Mutating a nanobody against an Archangium phosphopantetheine-binding protein

The target was a phosphopantetheine-binding protein from Archangium, or possibly one domain of it: MSGDAKQRIRGFIAGLVEGHAGNTVFSDSESLFQSGRLDSMSAVELVTFLETEFGIDFANVDFDIAMLDSVDLIEGFVAPMLRPAAGGMSARR

The binder began as this nanobody, numbered sequentially rather than by an antibody scheme: QVQLVQSGGGLVQAGGSLRLSCAASVRISSLALIGWYRQAPGKQRELVADIVFGSMIFYADSGKGRFTISRDNAKNTVYLQMNRLKPEDTAVYYCHAIKIGRGRVEAWGQGTQVTVSS

The predicted pose of the binder on its target:
Amino acid sequence: MSGDAKQRIRGFIAGLVEGHAGNTVFSDSESLFQSGRLDSMSAVELVTFLETEFGIDFANVDFDIAMLDSVDLIEGFVAPMLRPAAGGMSARR
Amino acid sequence: QVQLVQSGGGLVQAGGSLRLSCAASVRISSLALIGWYRQAPGKQRELVADIVFGSMIFYADSGKGRFTISRDNAKNTVYLQMNRLKPEDTAVYYCHAIKIGRGRVEAWGQGTQVTVSS
């Protein structure tokens, strides 16, 4: 799986964290939402980002926001939905 | 579109309780978030509590420990239980929801007055 995807996720999360006052340093394993670092609107923005950047259709995926509570968890959620050559979901023409 | 119809509210003595209800025209599970804001006279509208993607709950500090958000998915309804009410909880309370996935849709309920007398 490409490190590019994780880096894009980390970059987006950094932007959200920067938009909230306080400490901007975070690790890939750190809780983002349950810890209170990010708010409910940031969760909406994250899911929207994942839809637009990775083509994920959240209406058709079994999904719980707890699956997205750290950079590591987000990458683990996204990675199985990507293919090296085609990208995106497992559905084919 | 999403329509939100509120019920509950009214006048209550300090220390009392109220339960607000909000019925959505769509399934709660289809919403990115649903919850409650409030606006006191002369103040900005502020978050009280919401449920994000059907599972994670956020509370504003002002009502934490006294207010509980919950839902009944079968009735497409979210509730705000408000206990140990204080005069500073006096505000118009608004149900709020966001749906995403095919464009962003934001909806607000009609508002209900909560008045807490000392």

All structures and outcomes here were computed from predicted interfaces, and none was measured.

Trial 1 made S55→G + I100→Q in the starting binder, where S55 in CDR2 hydrogen-bonded to target D64 and I100 in CDR3 rested against target V47. The modelled interaction got weaker, so the start remained the incumbent. G55 only grazed target D64, and Q100 only grazed target E51 and F58. Giving up both a hydrogen bond and a hydrophobic contact probably explained the decline.

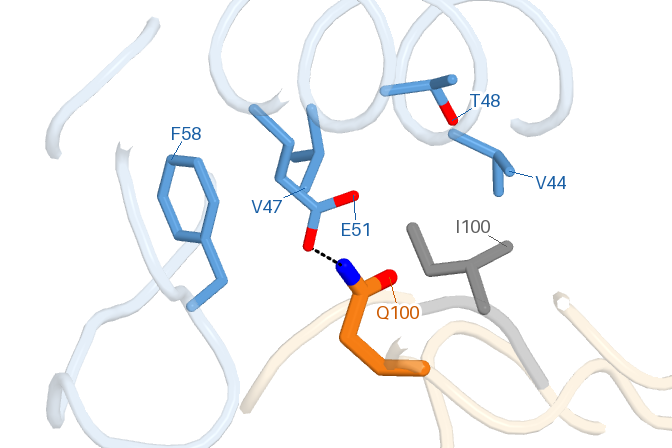
Binder I100→Q near target V47, E51 and F58, with the old side chain gray, the new one orange and target residues blue. Only one of the repeated predictions is pictured each time, with dashes for its possible hydrogen bonds; the description keeps to bonds found in a majority of the models.

Trial 2 tried F53→Y + S55→A + M56→L in CDR2. Binder F53 had touched target V44, V47, F63 and I65, S55 had bonded to target D64, and M56 had covered target F33, Q34 and I65. The set was predicted to be harmless but no gain, and was not kept. Y53 retained target V47, F63 and I65, L56 retained target F33, and A55 lost the hydrogen bond. New packing by binder L33 and V52 may have offset the losses.

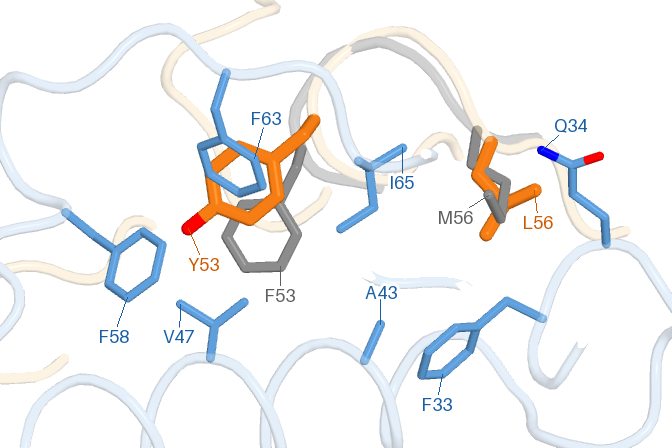
Binder F53→Y + M56→L beside target F33, Q34, V47, F63 and I65.

Trial 3 paired M56→F + I98→R, replacing the methionine on target F33, Q34 and I65 and the CDR3 isoleucine on target M41. By the model, this design was far less likely to bind. F56 no longer reached target Q34, R98 found no lasting partner, and binder S55 lost its bond to target D64. A rigid ring may have fitted less well than flexible methionine, and charged arginine seemed ill suited to nonpolar packing.

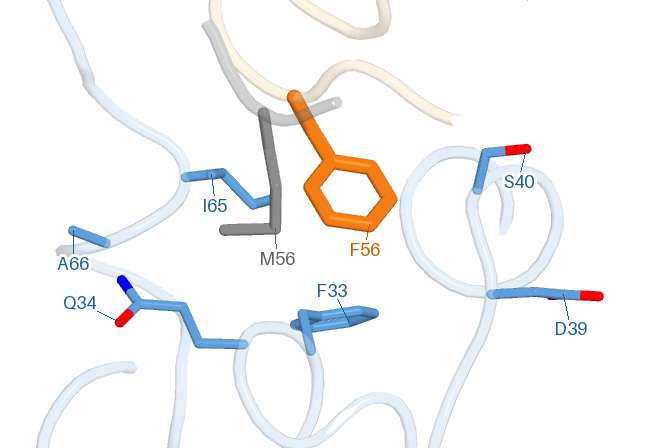
Binder M56→F beside target F33, Q34 and I65.

Trial 4 combined D50→Q + F58→I + G101→D. In the binder's CDR2, D50 had hydrogen-bonded to target S40 and F58 had lain against target F33, D39 and S40, while G101 in CDR3 had brushed target E51. The modelled interaction got stronger, and this design became the incumbent. Q50 kept the hydrogen bond, I58 hardly met the target, and D101 touched target A59 despite the like charge of target D57 nearby. The pose shifted and brought in CDR1: binder R27 formed a salt bridge with target D62 and bonded to the target N60 backbone, and binder S29 also bonded to D62. These polar contacts plausibly drove the gain, though no single mutation could be credited.

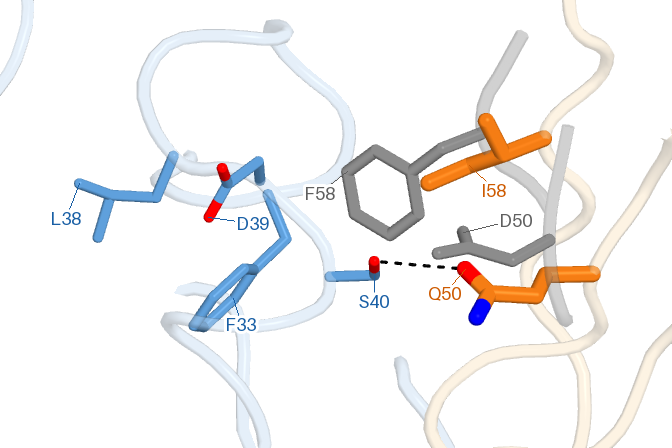
Binder D50→Q + F58→I near target F33, D39 and S40.

Trial 5 added L31→E + L33→Y + D101→E to the new incumbent. In CDR1, L31 had skimmed target F63 and L33 had sat on target S40 and V44, while binder D101 had met target A59. The mutations were predicted to be very harmful. The binder could not be placed reliably, so no contacts were available to explain why.

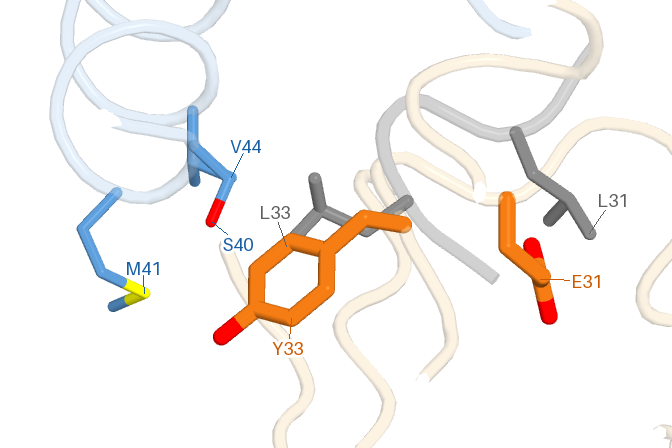
Binder L31→E + L33→Y with target S40, M41 and V44.

Trial 6 made F53→T + S55→L + M56→Y. The incumbent's F53 nestled among target F33, A43, V47, F63, I65 and L68, with backbone bonds to D64 and I65. Binder S55 also bonded to that pair, and M56 touched target F33, Q34 and I65. The modelled interaction became much weaker. T53 kept only the backbone bond to target I65, L55 traded hydrogen bonds for packing, and Y56 touched only target F33. Small, polar threonine probably left the hydrophobic pocket unfilled.

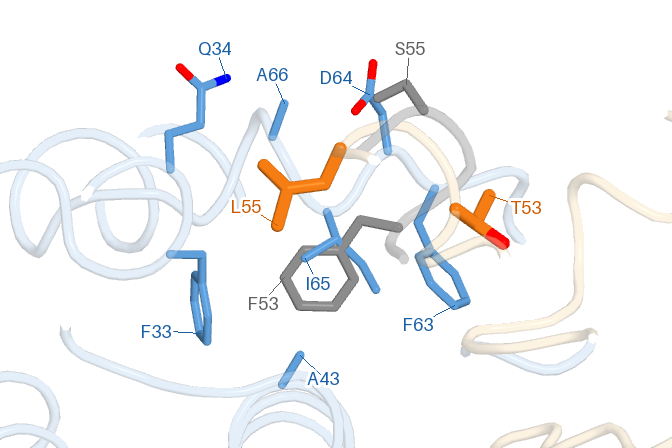
Binder F53→T + S55→L among target F33, F63, D64 and I65.

In trial 7, F53→K + I98→Q replaced the same binder ring and an isoleucine that now rested on target V44. Binding became far less likely by the model, which settled on no trustworthy pose. Putting a lysine charge among nonpolar residues was a plausible cause, although Q98 may have contributed.

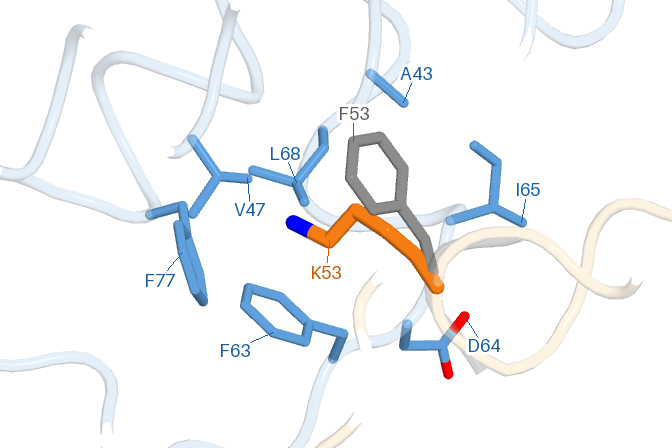
Binder F53→K, laid onto the incumbent's pose, among target A43, V47, F63, I65 and L68.

Trial 8 tested F53→I + G54→P + G103→R. Next to the binder's pocket-filling F53, G54 had lightly touched target F63, and in CDR3 the G103 backbone had bonded to target E51. The combination was predicted to be strongly harmful, and its placement was uncertain. Glycine permits backbone shapes that other residues resist, so either loop may have been distorted.

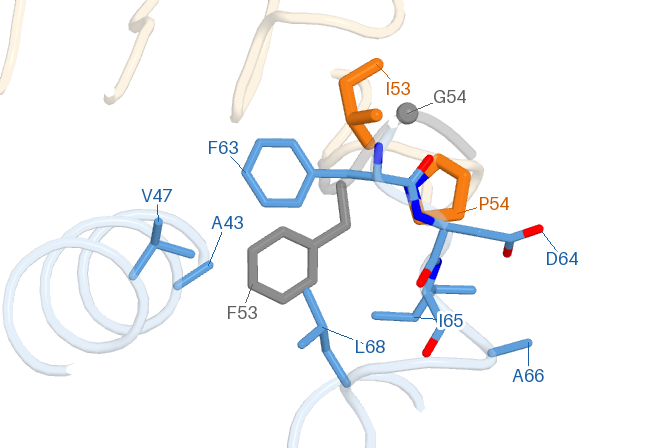
Binder F53→I + G54→P, laid onto the incumbent's pose, near target F63, D64 and I65.

Trial 9, V52→L + G54→I + G103→M, changed the same glycines and the binder valine on target S40. A much weaker modelled interaction followed, again without a dependable pose. Added bulk or lost flexibility could have been responsible.

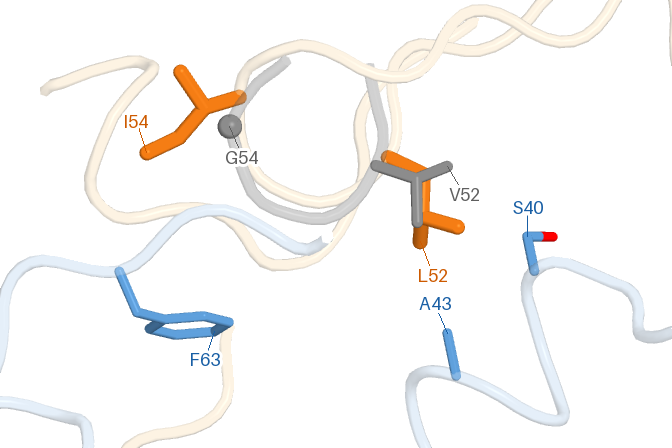
Binder V52→L + G54→I with target S40, A43 and F63.

Trial 10 introduced S29→L + K99→I + R102→N. Binder S29 had bonded to target D62 and the F63 backbone, K99 to the target A59 backbone, and R102, through its own backbone, to target E51. The variant was far less likely to bind, by the model. None of the new residues held a contact, and binder R27 lost its links to target N60 and D62. Fresh packing on target M41 and V44 apparently could not replace the polar hold on that loop.

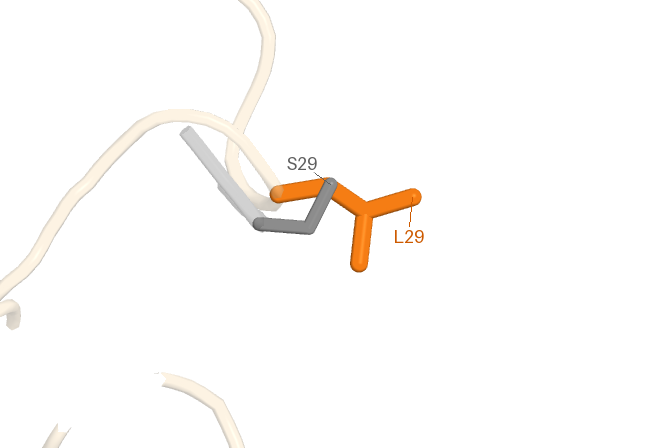
Binder S29→L, with the old binder laid onto the new pose and no target residue close enough to draw.

Trial 11 made F53→V + D101→E + R102→H, altering the binder's pocket residue and its contacts with target A59 and E51. The modelled interaction weakened sharply. E101 and H102 preserved those contacts, but V53 no longer reached target F33 or V47, suggesting that valine was too small.

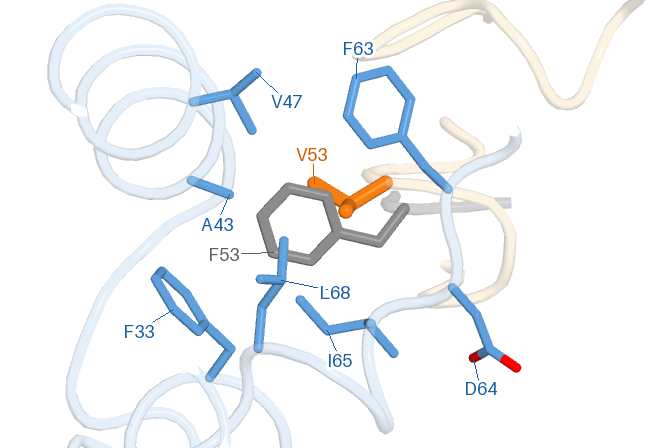
Binder F53→V among target F33, A43, V47, F63, I65 and L68.

Trial 12 paired S30→L + G54→P. Binder S30 had only skirted target A59, V61, D62 and F63, and G54 had grazed target F63. The pair was predicted to be harmful. L30 gained packing on target N60 and V61, and P54 on target D64, but binder F53 lost target F33 and A43, and R27 lost its bond to target N60. Proline may have disturbed the neighboring ring's seating.

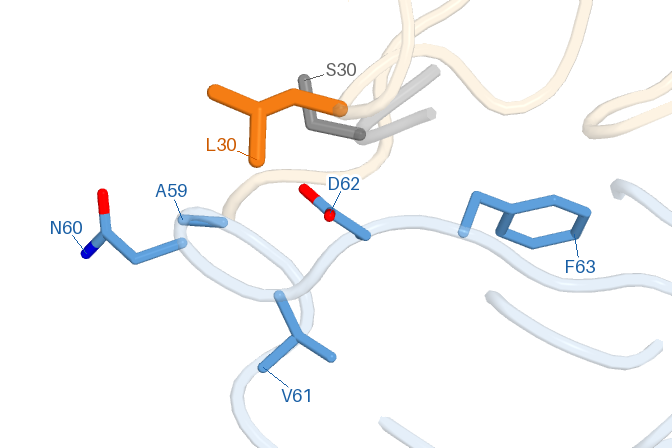
Binder S30→L along target N60, V61 and D62.

Trial 13 tried S30→H + L33→F + Q50→G. Binder S30 had bordered the same loop, L33 had touched target S40 and V44, and Q50 had bonded to target S40. The model made binding much less likely. H30 bonded to target D62, but binder R27 and S29 let go of it. The binder's new F33 met target M41, and G50 had no stable partner. The lost polar anchors probably outweighed the new contacts.

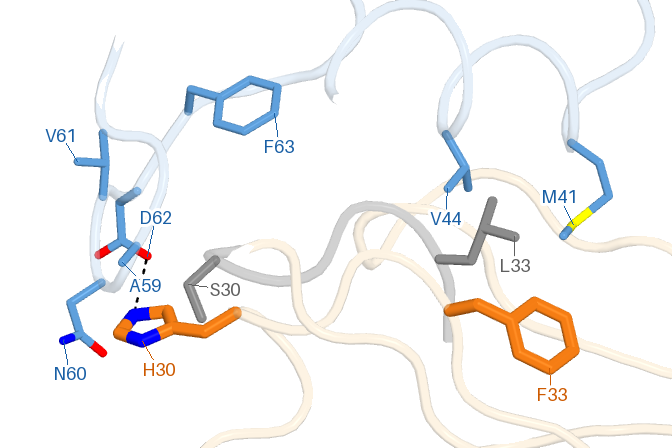
Binder S30→H + L33→F near target M41, V44 and D62.

Trial 14 changed CDR3 with I100→L + D101→V + R104→I. I100 had lain on target V47 and E51, D101 on target A59 near D57, and R104 had just reached target M41 and V44. The modelled interaction came out weaker. L100 and I104 both met target V44, and V101 held nothing steadily. The pose moved, parting binder R27 and S29 from target D62, which perhaps cost more than removing the charge repulsion returned.

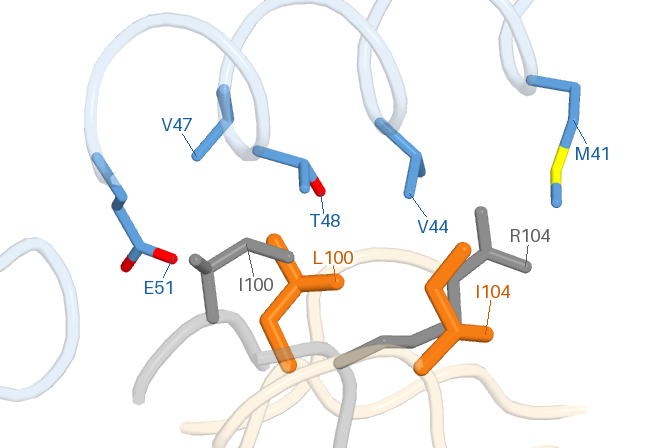
Binder I100→L + R104→I beside target M41, V44, V47 and E51.

Trial 15 made F53→V + M56→I, replacing the binder's pocket ring and its methionine on target F33, Q34 and I65. This was predicted to be very harmful. V53 again fell short of target F33 and V47, I56 missed target Q34, and binder S55 lost its bond to target D64. Shorter, branched side chains seemed unable to span this surface.

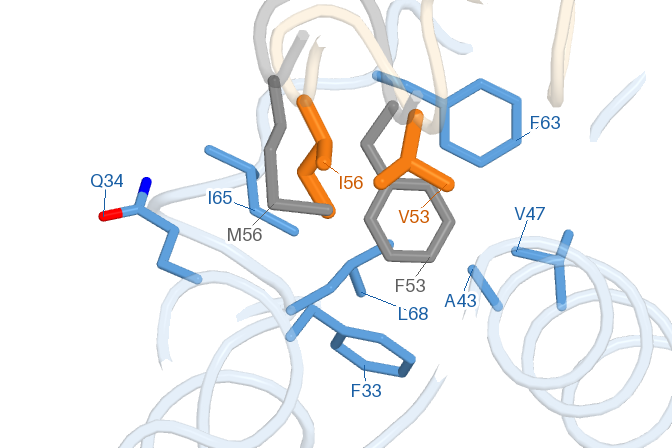
Binder F53→V + M56→I among target F33, Q34, V47 and I65.

Trial 16 made S29→N + S30→Y in CDR1, where S29 had bonded to target D62 and F63 and S30 had made only glancing contact. The pair was predicted to be helpful and was kept. N29 lost the hydrogen bond to target D62 but still touched it and held the F63 backbone bond. Y30 spread across target N60, V61 and D62, and binder R27 kept its salt bridge, though not its bond to target N60. The broad ring probably covered the loop better than serine, but its effect was not isolated.

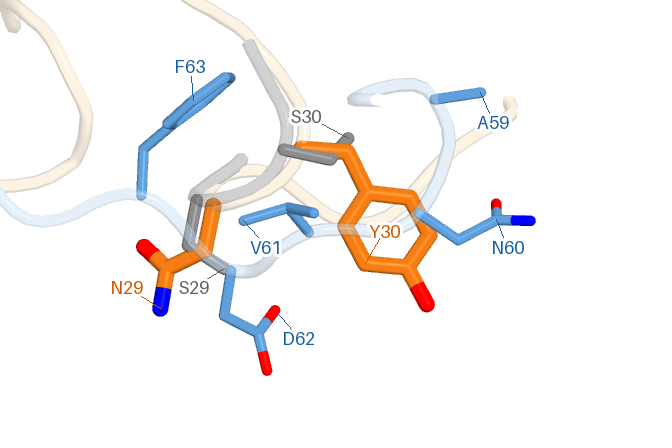
Binder S29→N + S30→Y along target N60, V61, D62 and F63.

The best design came from trial 16 and carried S29→N + S30→Y + D50→Q + F58→I + G101→D. It had a confidently predicted interface and, by the model, was far more likely to bind than the start: QVQLVQSGGGLVQAGGSLRLSCAASVRINYLALIGWYRQAPGKQRELVAQIVFGSMIIYADSGKGRFTISRDNAKNTVYLQMNRLKPEDTAVYYCHAIKIDRGRVEAWGQGTQVTVSS

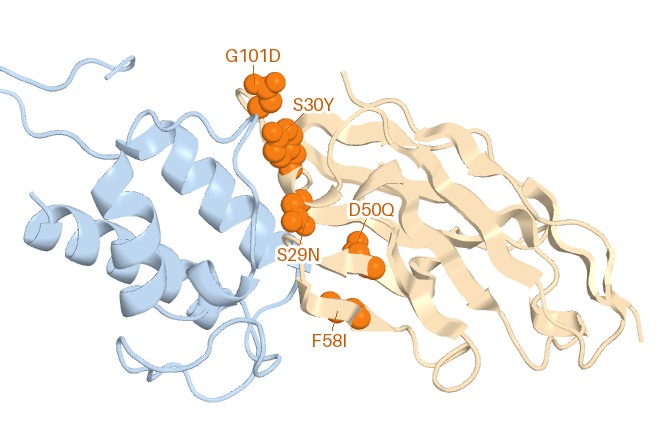
The whole final complex, with the target pale blue, the binder pale orange and side chains that differ from the start as orange spheres.

The predictions favored a large aromatic residue at binder position 53, in the pocket of target A43, V44, V47, F63, I65 and L68. Phenylalanine was retained and tyrosine appeared tolerated, while every design with a smaller or charged residue there fared far worse, always alongside other mutations. Around it, the favored binder had hydrogen-bonding side chains at 50 and 55 for target S40 and D64, a flexible hydrophobic one at 56, and aliphatic ones at 33, 98 and 100 for target M41, V44 and V47.

The predictions also favored holding the target loop from A59 to F63 through a positive charge at binder 27, a small polar residue at 29, tyrosine at 30 and a hydrogen bond from K99, while the CDR3 backbone bonded to target E51. They disfavored designs that replaced binder G54 or G103, put an aromatic residue at 33 or a polar one at 98, or gained hydrophobic packing while losing the salt bridge to target D62.